# Tuning a minibinder against CheW

The binder covers a patch of beta strands and neighbouring loops on CheW, a chemotaxis protein from Sphingobium. This surface mixes hydrophobic side chains, charged groups and the backbone of a strand edge.

Target sequence: MNDSLFLFATVAGTDIAMPTHELEAVVRLGEIVPIARTAPQVRGLAALRSRVLTIIDVRTLVTGELTEMGTSPLAIVAEVEGHTYGLLIDTVSDICPVEGGILPVRGRVRAAWEPYADGMILYEERLHLAVSIPDFIRQPALAAAA

Starting minibinder, 82 residues: MRLSRDELERLERIFREMREELDDIQEGNIIVLKFKLTKEEYREMLKERKKLSKEYPDITIELEFHEDKKGRPYAFVIFTNN

The two are predicted to dock like this:
């Protein structure tokens, strides 16, 4: 049957989990070349083998801050609607099936994360915010509203 | 069962990609790669994993074989440098 594998990660102090449908890799990137006149979360372009990635800084999306990426930032490489992106994240802890399904959001979710939250996932006794890769890429409507 | 020339060339590219990540992986990092491959190609990857584990003893190499929503096979390769 269709698998329900989720990637477990952290960004900006938040534990998140996301389906892996669009995921192609999780790797460290080399140099990110800035692009002028783009949204703040669009940090630039990076090469990965024979592919060019548009780099989306998820930390900037949810905090509004531009932070240093370091020399070798960690990224989720994904293909969405024919284009390849690198989503910057802080850490990855696992890829595995979700056995309890996605729970409704209960309690407080940080306001900055509310546009992305699909639910909650309990993994290793910690709640993770369920999010999806395409939402970070399609956020222009949310960024324009800010 | 024999792999075609195209399949062998593809596996060589996959194994090269894996080695590039293994050479560059830093302590405390996890690297994930996804490859579309047949069951026969996966068997070859299992053999390569054994060889790579000897060459990179500080790195845990995990393989997971899966099918997507349309039944197409793929594998995740997970490198953990403890």
């Amino acid at each position: 049957m269709n698998d329900s594998l989720f990637l477990f990660a952290t960004v900006a102090g938040t534990d998140i989990a996301m389906p892996t449908h669009e995921l192609e890799a999780v790797v460290r990137l080399g140099e990110i070349v800035p692009i002028a006149r783009t949204a703040p979360q669009v940090r630039g372009l990076a090469a990965l083998r024979s592919r060019v990635l548009t780099i989306i800084d998820v930390r900037t999306l949810v905090t509004g801050e531009l932070t240093e990426m370091g020399t070798s930032p960690l990224a989720i490489v994904a293909e969405v609607e024919g284009h390849t992106y690198g989503l910057l994240i802080d850490t990855v802890s696992d890829i595995c099936p979700v056995e309890g399904g996605i729970l409704p959001v209960r309690g407080r979710v940080r306001a900055a994360w509310e546009p992305y939250a699909d639910g909650m996932i309990l993994y290793e006794e910690r709640l993770h915010l369920a999010v999806s890769i395409p939402d970070f890429i399609r956020q222009p409507a949310l960024a324009a509203a800010a | 069962m024999r792999l075609s020339r195209d399949e062998l060339e593809r596996l060589e590219r996959i194994f090269r990609e894996m080695r590039e990540e293994l050479d560059d992986i830093q302590e405390g990092n996890i690297i994930v790669l996804k490859f579309k491959l047949t069951k026969e190609e996966y068997r070859e990857m299992l053999k390569e994993r054994k060889k790579l584990s000897k060459e990179y003893p500080d790195i845990t190499i995990e393989l997971e074989f899966h099918e997507d929503k349309k039944g197409r096979p793929y594998a995740f390769v997970i490198f953990t440098n403890n």

At the start, the binder's first strand pairs with the CheW strand running from Glu24 to Arg28. Its first helix faces CheW Arg49, and its second and third strands cover the area around CheW Leu5.

All structures and outcomes here come from computation, not from experiment. Each round mutates the parent sequence, meaning the best design so far. Target residues are labelled CheW, and all others belong to the binder.

## Round 1

Problem: What does Ile31Leu, in the first strand, do to predicted affinity?

Solution: Predicted affinity is lower, so Ile31 stays. Both side chains rest against CheW Val27, and the contacts do not explain the difference. Isoleucine branches next to the backbone, a shape that generally suits strands, and leucine may support this one less well.

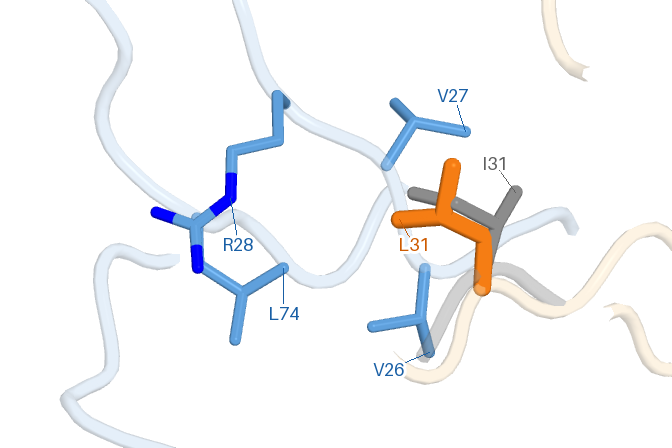
Ile31Leu beside CheW Val26, Val27 and Arg28, with the old side chain gray, the new one orange and target residues blue. The close-ups each come from a single predicted structure, whose polar contacts are dashed; only those that persist from model to model count as bonds in the text.

## Round 2

Problem: How does Glu17Met+Lys34Gln+Asp68Val+Tyr74His, spread over the first helix and all three strands, fare?

Solution: The variant is far less likely to bind, by the model, and is dropped. It cannot be placed reliably on the target. In the parent sequence, Glu17 forms a salt bridge with CheW Arg49, Lys34 hydrogen-bonds to the backbone of CheW Leu23 and Glu24, and Tyr74 hydrogen-bonds to CheW Asp3. Asp68 has no lasting partner. Methionine cannot form a salt bridge, but no single mutation can be blamed.

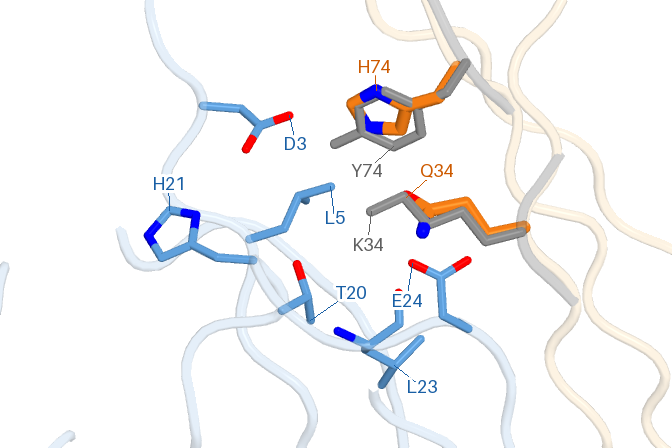
Lys34Gln+Tyr74His, laid onto the earlier design's pose, near CheW Asp3, Leu23 and Glu24.

## Round 3

Problem: What follows from His66Arg, in the second strand?

Solution: Predicted affinity is much higher, and Arg66 enters the parent sequence. Like histidine, arginine lies against CheW Leu5. Elsewhere, Lys34 trades its hydrogen bond to the backbone of CheW Leu23 for a salt bridge with CheW Glu24. A flexible side chain may fit beside CheW Leu5 better than a ring does, although these modest changes do not fully explain so large a gain.

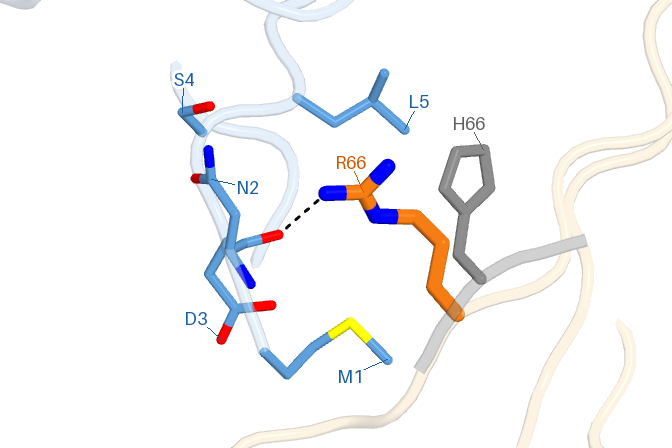
His66Arg beside CheW Asp3, Ser4 and Leu5.

## Round 4

Problem: How do the strand mutations Ile31Ala+Val32Leu+Glu67Lys+Phe76Met affect the design?

Solution: Together they are predicted to impair binding, and none is kept. Ala31 loses the contact with CheW Val27. Met76 retains CheW Leu5 but gives up CheW Thr20 and Leu23, which the larger Leu32 now reaches. Position 67 stays out of contact, while Lys34 loses its backbone hydrogen bond and salt bridge to CheW Glu24. The redistributed hydrophobic bulk may disturb the strand pairing.

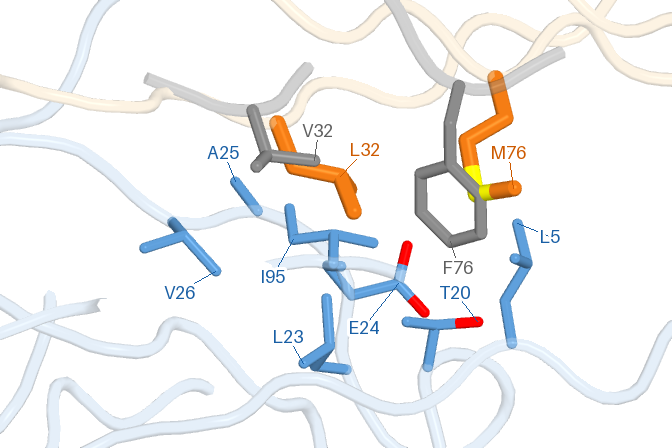
Val32Leu+Phe76Met among CheW Leu5, Thr20, Leu23, Val26 and Ile95.

## Round 5

Problem: What is the effect of Leu37Val, in the loop after the first strand?

Solution: Predicted affinity is much lower, and Leu37 remains. Neither residue makes a stable contact with the target, so the effect is probably indirect, perhaps through the shape of the loop. Lys34 exchanges its salt bridge with CheW Glu24 for hydrogen bonds to the backbone of CheW Thr20 and Leu23, and Phe76 loses contact with CheW Leu23.

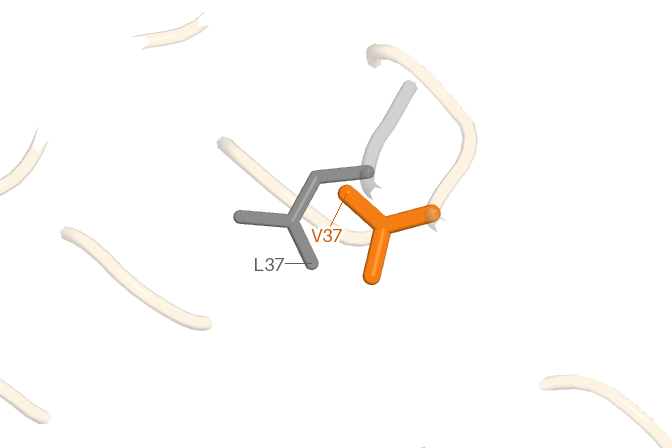
Leu37Val, with no target residue close enough to be drawn.

## Round 6

Problem: What happens with Glu17Trp+Glu21Phe+Lys34Ile+Lys69Tyr, which replaces charges in the first helix, the first strand and a loop?

Solution: By the model, binding becomes far less likely, so the parent sequence stands. No dependable arrangement of the complex emerges. The mutations remove the salt bridges from Glu17 and Glu21 to CheW Arg49 and from Lys34 to CheW Glu24, whereas Lys69 has no regular contact to lose. Bulky, uncharged side chains probably substitute poorly for these charge pairs.

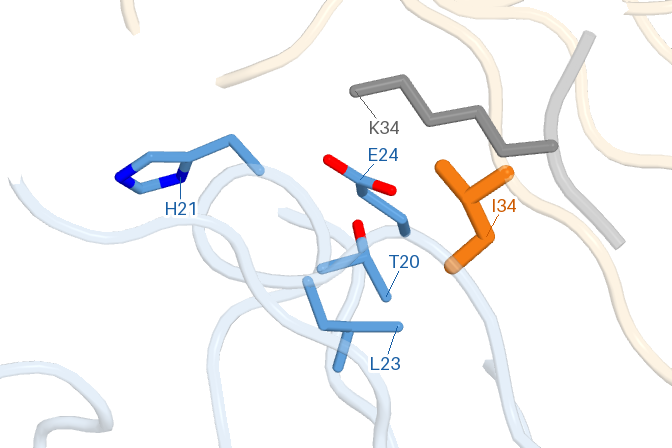
Lys34Ile near CheW Thr20, His21, Leu23 and Glu24.

## Round 7

Problem: How does the charge reversal Glu62Lys, in the second strand, turn out?

Solution: It is predicted to improve binding and is carried forward. Glu62 has no consistent target contact, and Lys62 only grazes CheW Ile95, so direct contacts explain little. One possibility is that a positive charge is more welcome than a negative one in the neighbourhood of CheW Asp94.

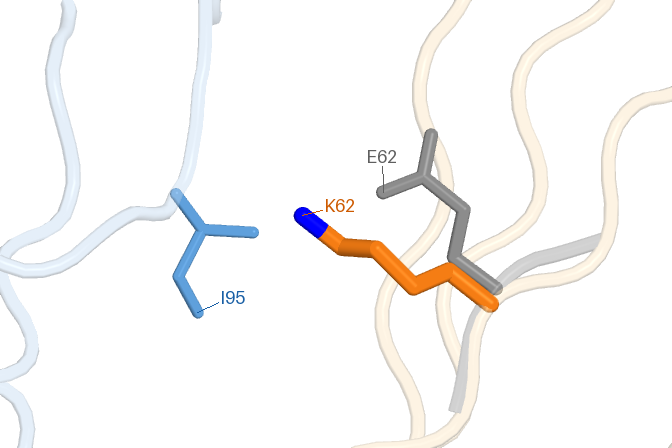
Glu62Lys beside CheW Ile95.

## Round 8

Problem: What comes of Ile30Glu+Arg66His+Lys69Asp+Lys70Asp, in the first two strands and a loop?

Solution: The set is predicted to impair binding severely and is discarded. The binder's placement becomes uncertain. Ile30 normally sits against CheW Val92 and Ser93, where a charged glutamate may be costly to bury. Arg66, which in this parent sequence also forms a salt bridge with CheW Asp3, reverts to the less favored histidine. The two loop lysines have no persistent contacts, and the four effects cannot be separated.

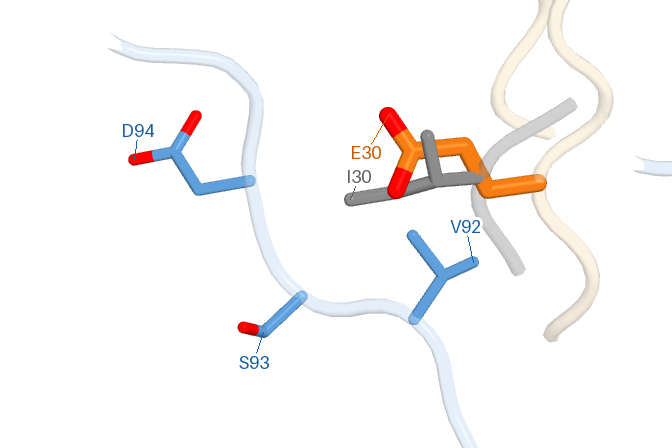
Ile30Glu near CheW Val92, Ser93 and Asp94.

## Round 9

Problem: What does Val32Ala do in the first strand?

Solution: The design is less likely to bind, by the model, and Val32 is retained. Alanine keeps the backbone hydrogen bond and packing with CheW Val26 but no longer reaches CheW Ile95. New contacts nearby, including Ile30 against CheW Ile95, apparently do not compensate. Valine's two methyl groups probably help fill the space between these two target residues.

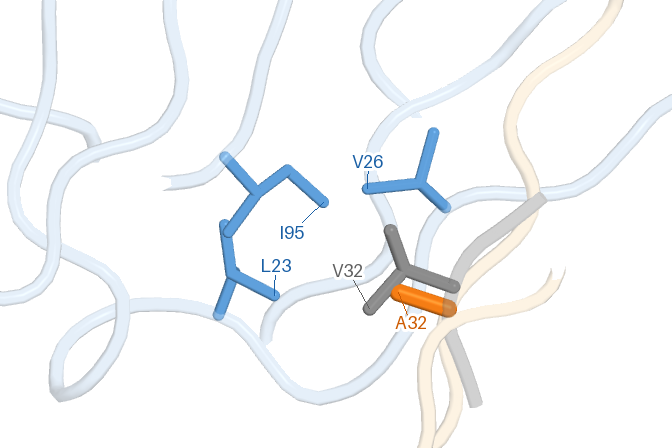
Val32Ala among CheW Leu23, Val26 and Ile95.

## Round 10

Problem: How does Lys34Arg, also in the first strand, compare with the parent sequence?

Solution: Predicted affinity is about the same, and Lys34 stays. Arginine preserves the backbone pairing and packing with CheW Glu24. It loses the salt bridge to that residue but hydrogen-bonds to the backbone of CheW His21 and Leu23, which may be a roughly even trade.

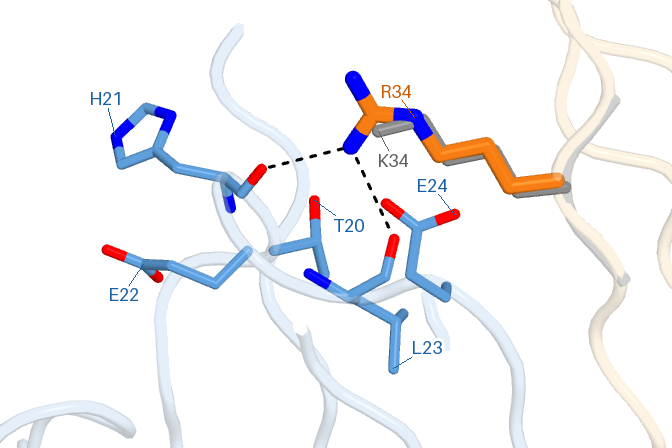
Lys34Arg beside CheW His21, Leu23 and Glu24.

## Round 11

Problem: What results from Leu33Thr, one position earlier in that strand?

Solution: A large drop in predicted affinity leaves Leu33 in place. Leucine only brushes CheW Glu24, Ala25 and Val27, and threonine makes no lasting contact. The binder shifts, separating Glu17 from CheW Arg49 and Ile30 from CheW Ser93, although Lys62 gains a hydrogen bond to the backbone of CheW Ile95. Leucine's hydrophobic bulk may help hold the binder's helix and strand in position.

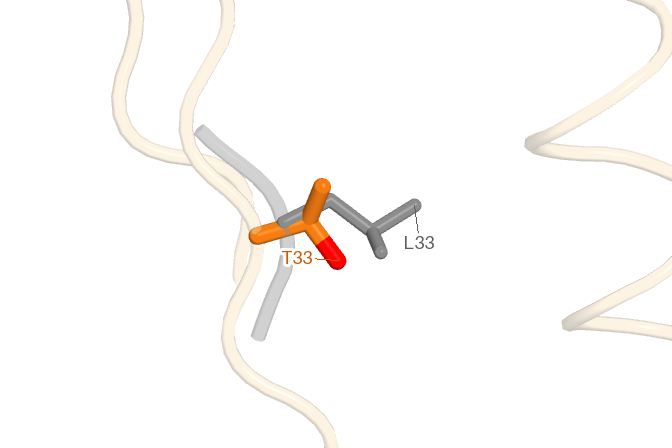
Leu33Thr, with the old binder laid onto the new pose and no target residue near enough to be drawn.

## Round 12

Problem: How does the design respond to Glu17Asp+Asp24Arg+Lys39Pro+Glu41Ile, two mutations in each of the first two helices?

Solution: It is more likely to bind, by the model, and all four join the parent sequence. The shorter Asp17 keeps the salt bridge with CheW Arg49. Arg24 hydrogen-bonds to the backbone of CheW Arg28, whereas Asp24 has no stable partner. Positions 39 and 41 stay out of contact. Elsewhere, Glu21 gains packing against CheW Arg49, and Glu64 against CheW Leu5. Arginine's reach plausibly contributes, but the gain belongs to the whole set.

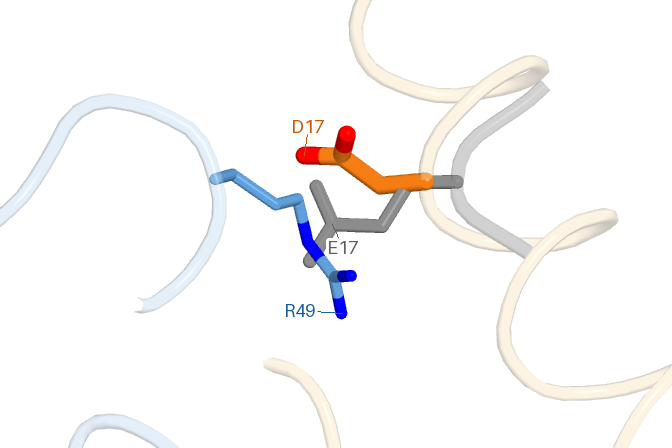
Glu17Asp beside CheW Arg49.

## Round 13

Problem: What is the outcome of Glu20Arg+Glu21Asp+Ile31Tyr+Arg66Glu, in the first helix and first two strands?

Solution: Predicted affinity is far lower, and the set is rejected. Arg20 loses the salt bridge that Glu20 makes with CheW Arg49. Asp21 keeps its own bridge but no longer packs against CheW Val27 or Arg49, while Tyr31 still meets CheW Val27. Glu66 loses the hydrogen bond to the backbone of CheW Asp3 and only skims CheW Ser4 and Leu5. Arg24 also releases CheW Arg28, though Lys62 gains polar contacts with CheW Asp94 and Ile95. Repulsion near CheW Arg49 and Asp3 may contribute to the loss.

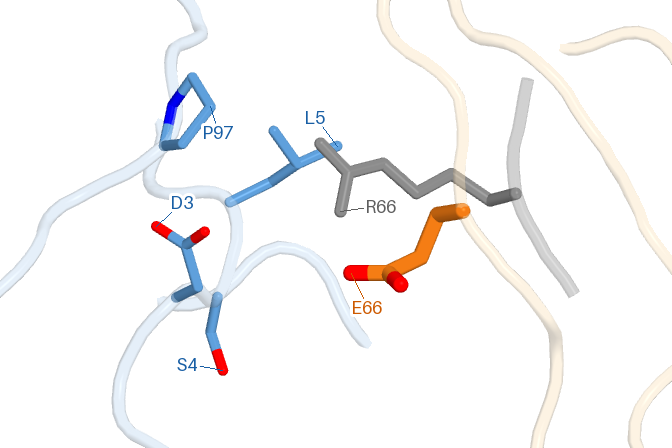
Arg66Glu near CheW Asp3, Ser4, Leu5 and Pro97.

## Round 14

Problem: What does Glu20Val, in the first helix, do on its own?

Solution: The mutation is predicted to impair binding, so Glu20 is kept. Valine cannot replace the salt bridge to CheW Arg49, and Glu21 also loses its packing against that residue. An acid at position 20 therefore seems useful even with two others already engaging the same arginine.

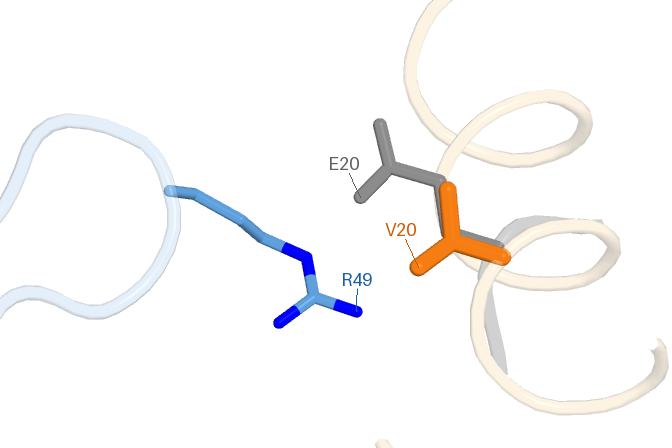
Glu20Val near CheW Arg49.

## Round 15

Problem: How does Arg66Gln, in the second strand, fare?

Solution: By the model, the variant is about as likely to bind, and Arg66 remains. Glutamine gives up the hydrogen bond to the backbone of CheW Asp3 but still lies against CheW Leu5. This suggests that neither that bond nor the positive charge is essential, and that a flexible polar side chain can be enough.

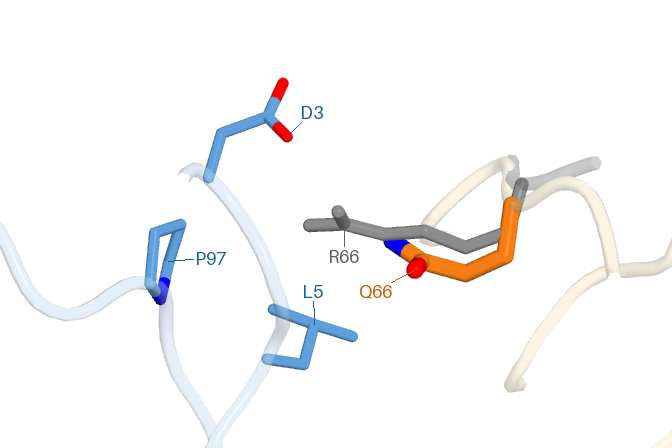
Arg66Gln beside CheW Asp3, Leu5 and Pro97.

## Round 16

Problem: What follows from Arg24Leu, in the first helix?

Solution: Predicted affinity is much lower, so Arg24 stays. Leucine's side chain cannot hydrogen-bond to the backbone of CheW Arg28, and the model finds no convincing placement for the binder. Earlier designs with Asp24 dock without that bond, so its loss is probably only part of the reason. A hydrophobic residue may itself be unsuitable here.

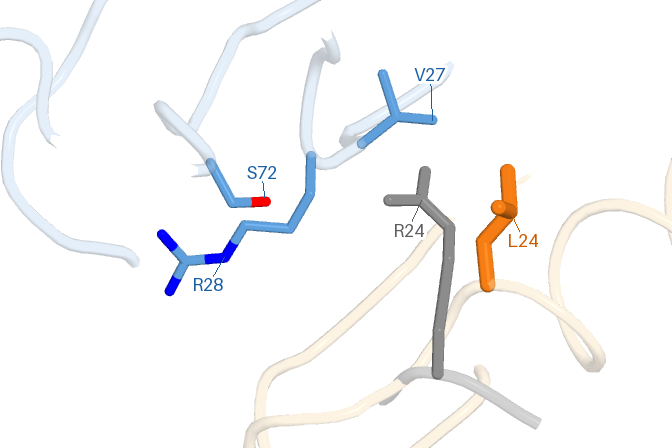
Arg24Leu near CheW Val27, Arg28 and Ser72.

## The resulting design

The best design comes from round 12 and carries Glu17Asp+Asp24Arg+Lys39Pro+Glu41Ile+Glu62Lys+His66Arg. Its predicted affinity is much higher than that of the starting design, and its interface is modelled with confidence.

Final sequence: MRLSRDELERLERIFRDMREELDRIQEGNIIVLKFKLTPEIYREMLKERKKLSKEYPDITIKLEFREDKKGRPYAFVIFTNN

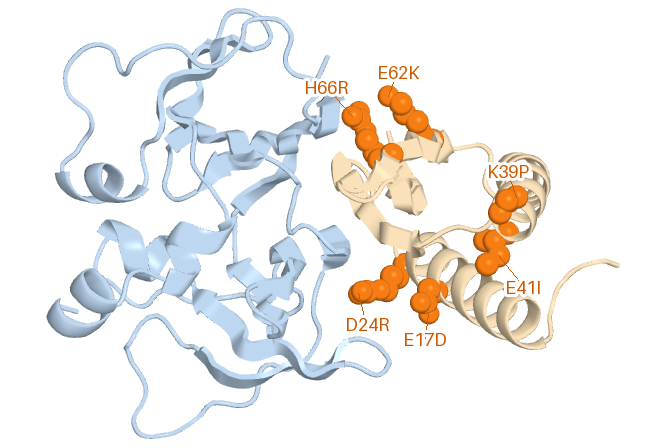
The whole final complex, with CheW pale blue, the binder pale orange and side chains that differ from the start as orange spheres.

## What CheW wants from a binder

The predictions favor a strand that pairs with CheW Val26 and Glu24 through the backbone of binder positions 32 and 34. Beta-branched hydrophobic residues suit this strand: Ile30 against CheW Val92, Ile31 against CheW Val27, and Val32 against CheW Val26 and Ile95. Lysine or arginine serves at position 34. Phe76 extends the hydrophobic contact to CheW Leu5, Thr20 and Leu23, and Ile78 to CheW Ile95, though neither is tested alone.

Around this centre, the model favors acids at positions 17, 20 and 21 facing CheW Arg49, arginine at 24 reaching the backbone of CheW Arg28, lysine over glutamate at 62, and arginine or glutamine at 66 beside CheW Leu5.

The predictions argue against replacing the helix's charged contacts with hydrophobic residues, shrinking Val32 or exchanging Ile31 for leucine. They also favor keeping Leu33 and Leu37, which make little or no contact with CheW but may position the residues that do.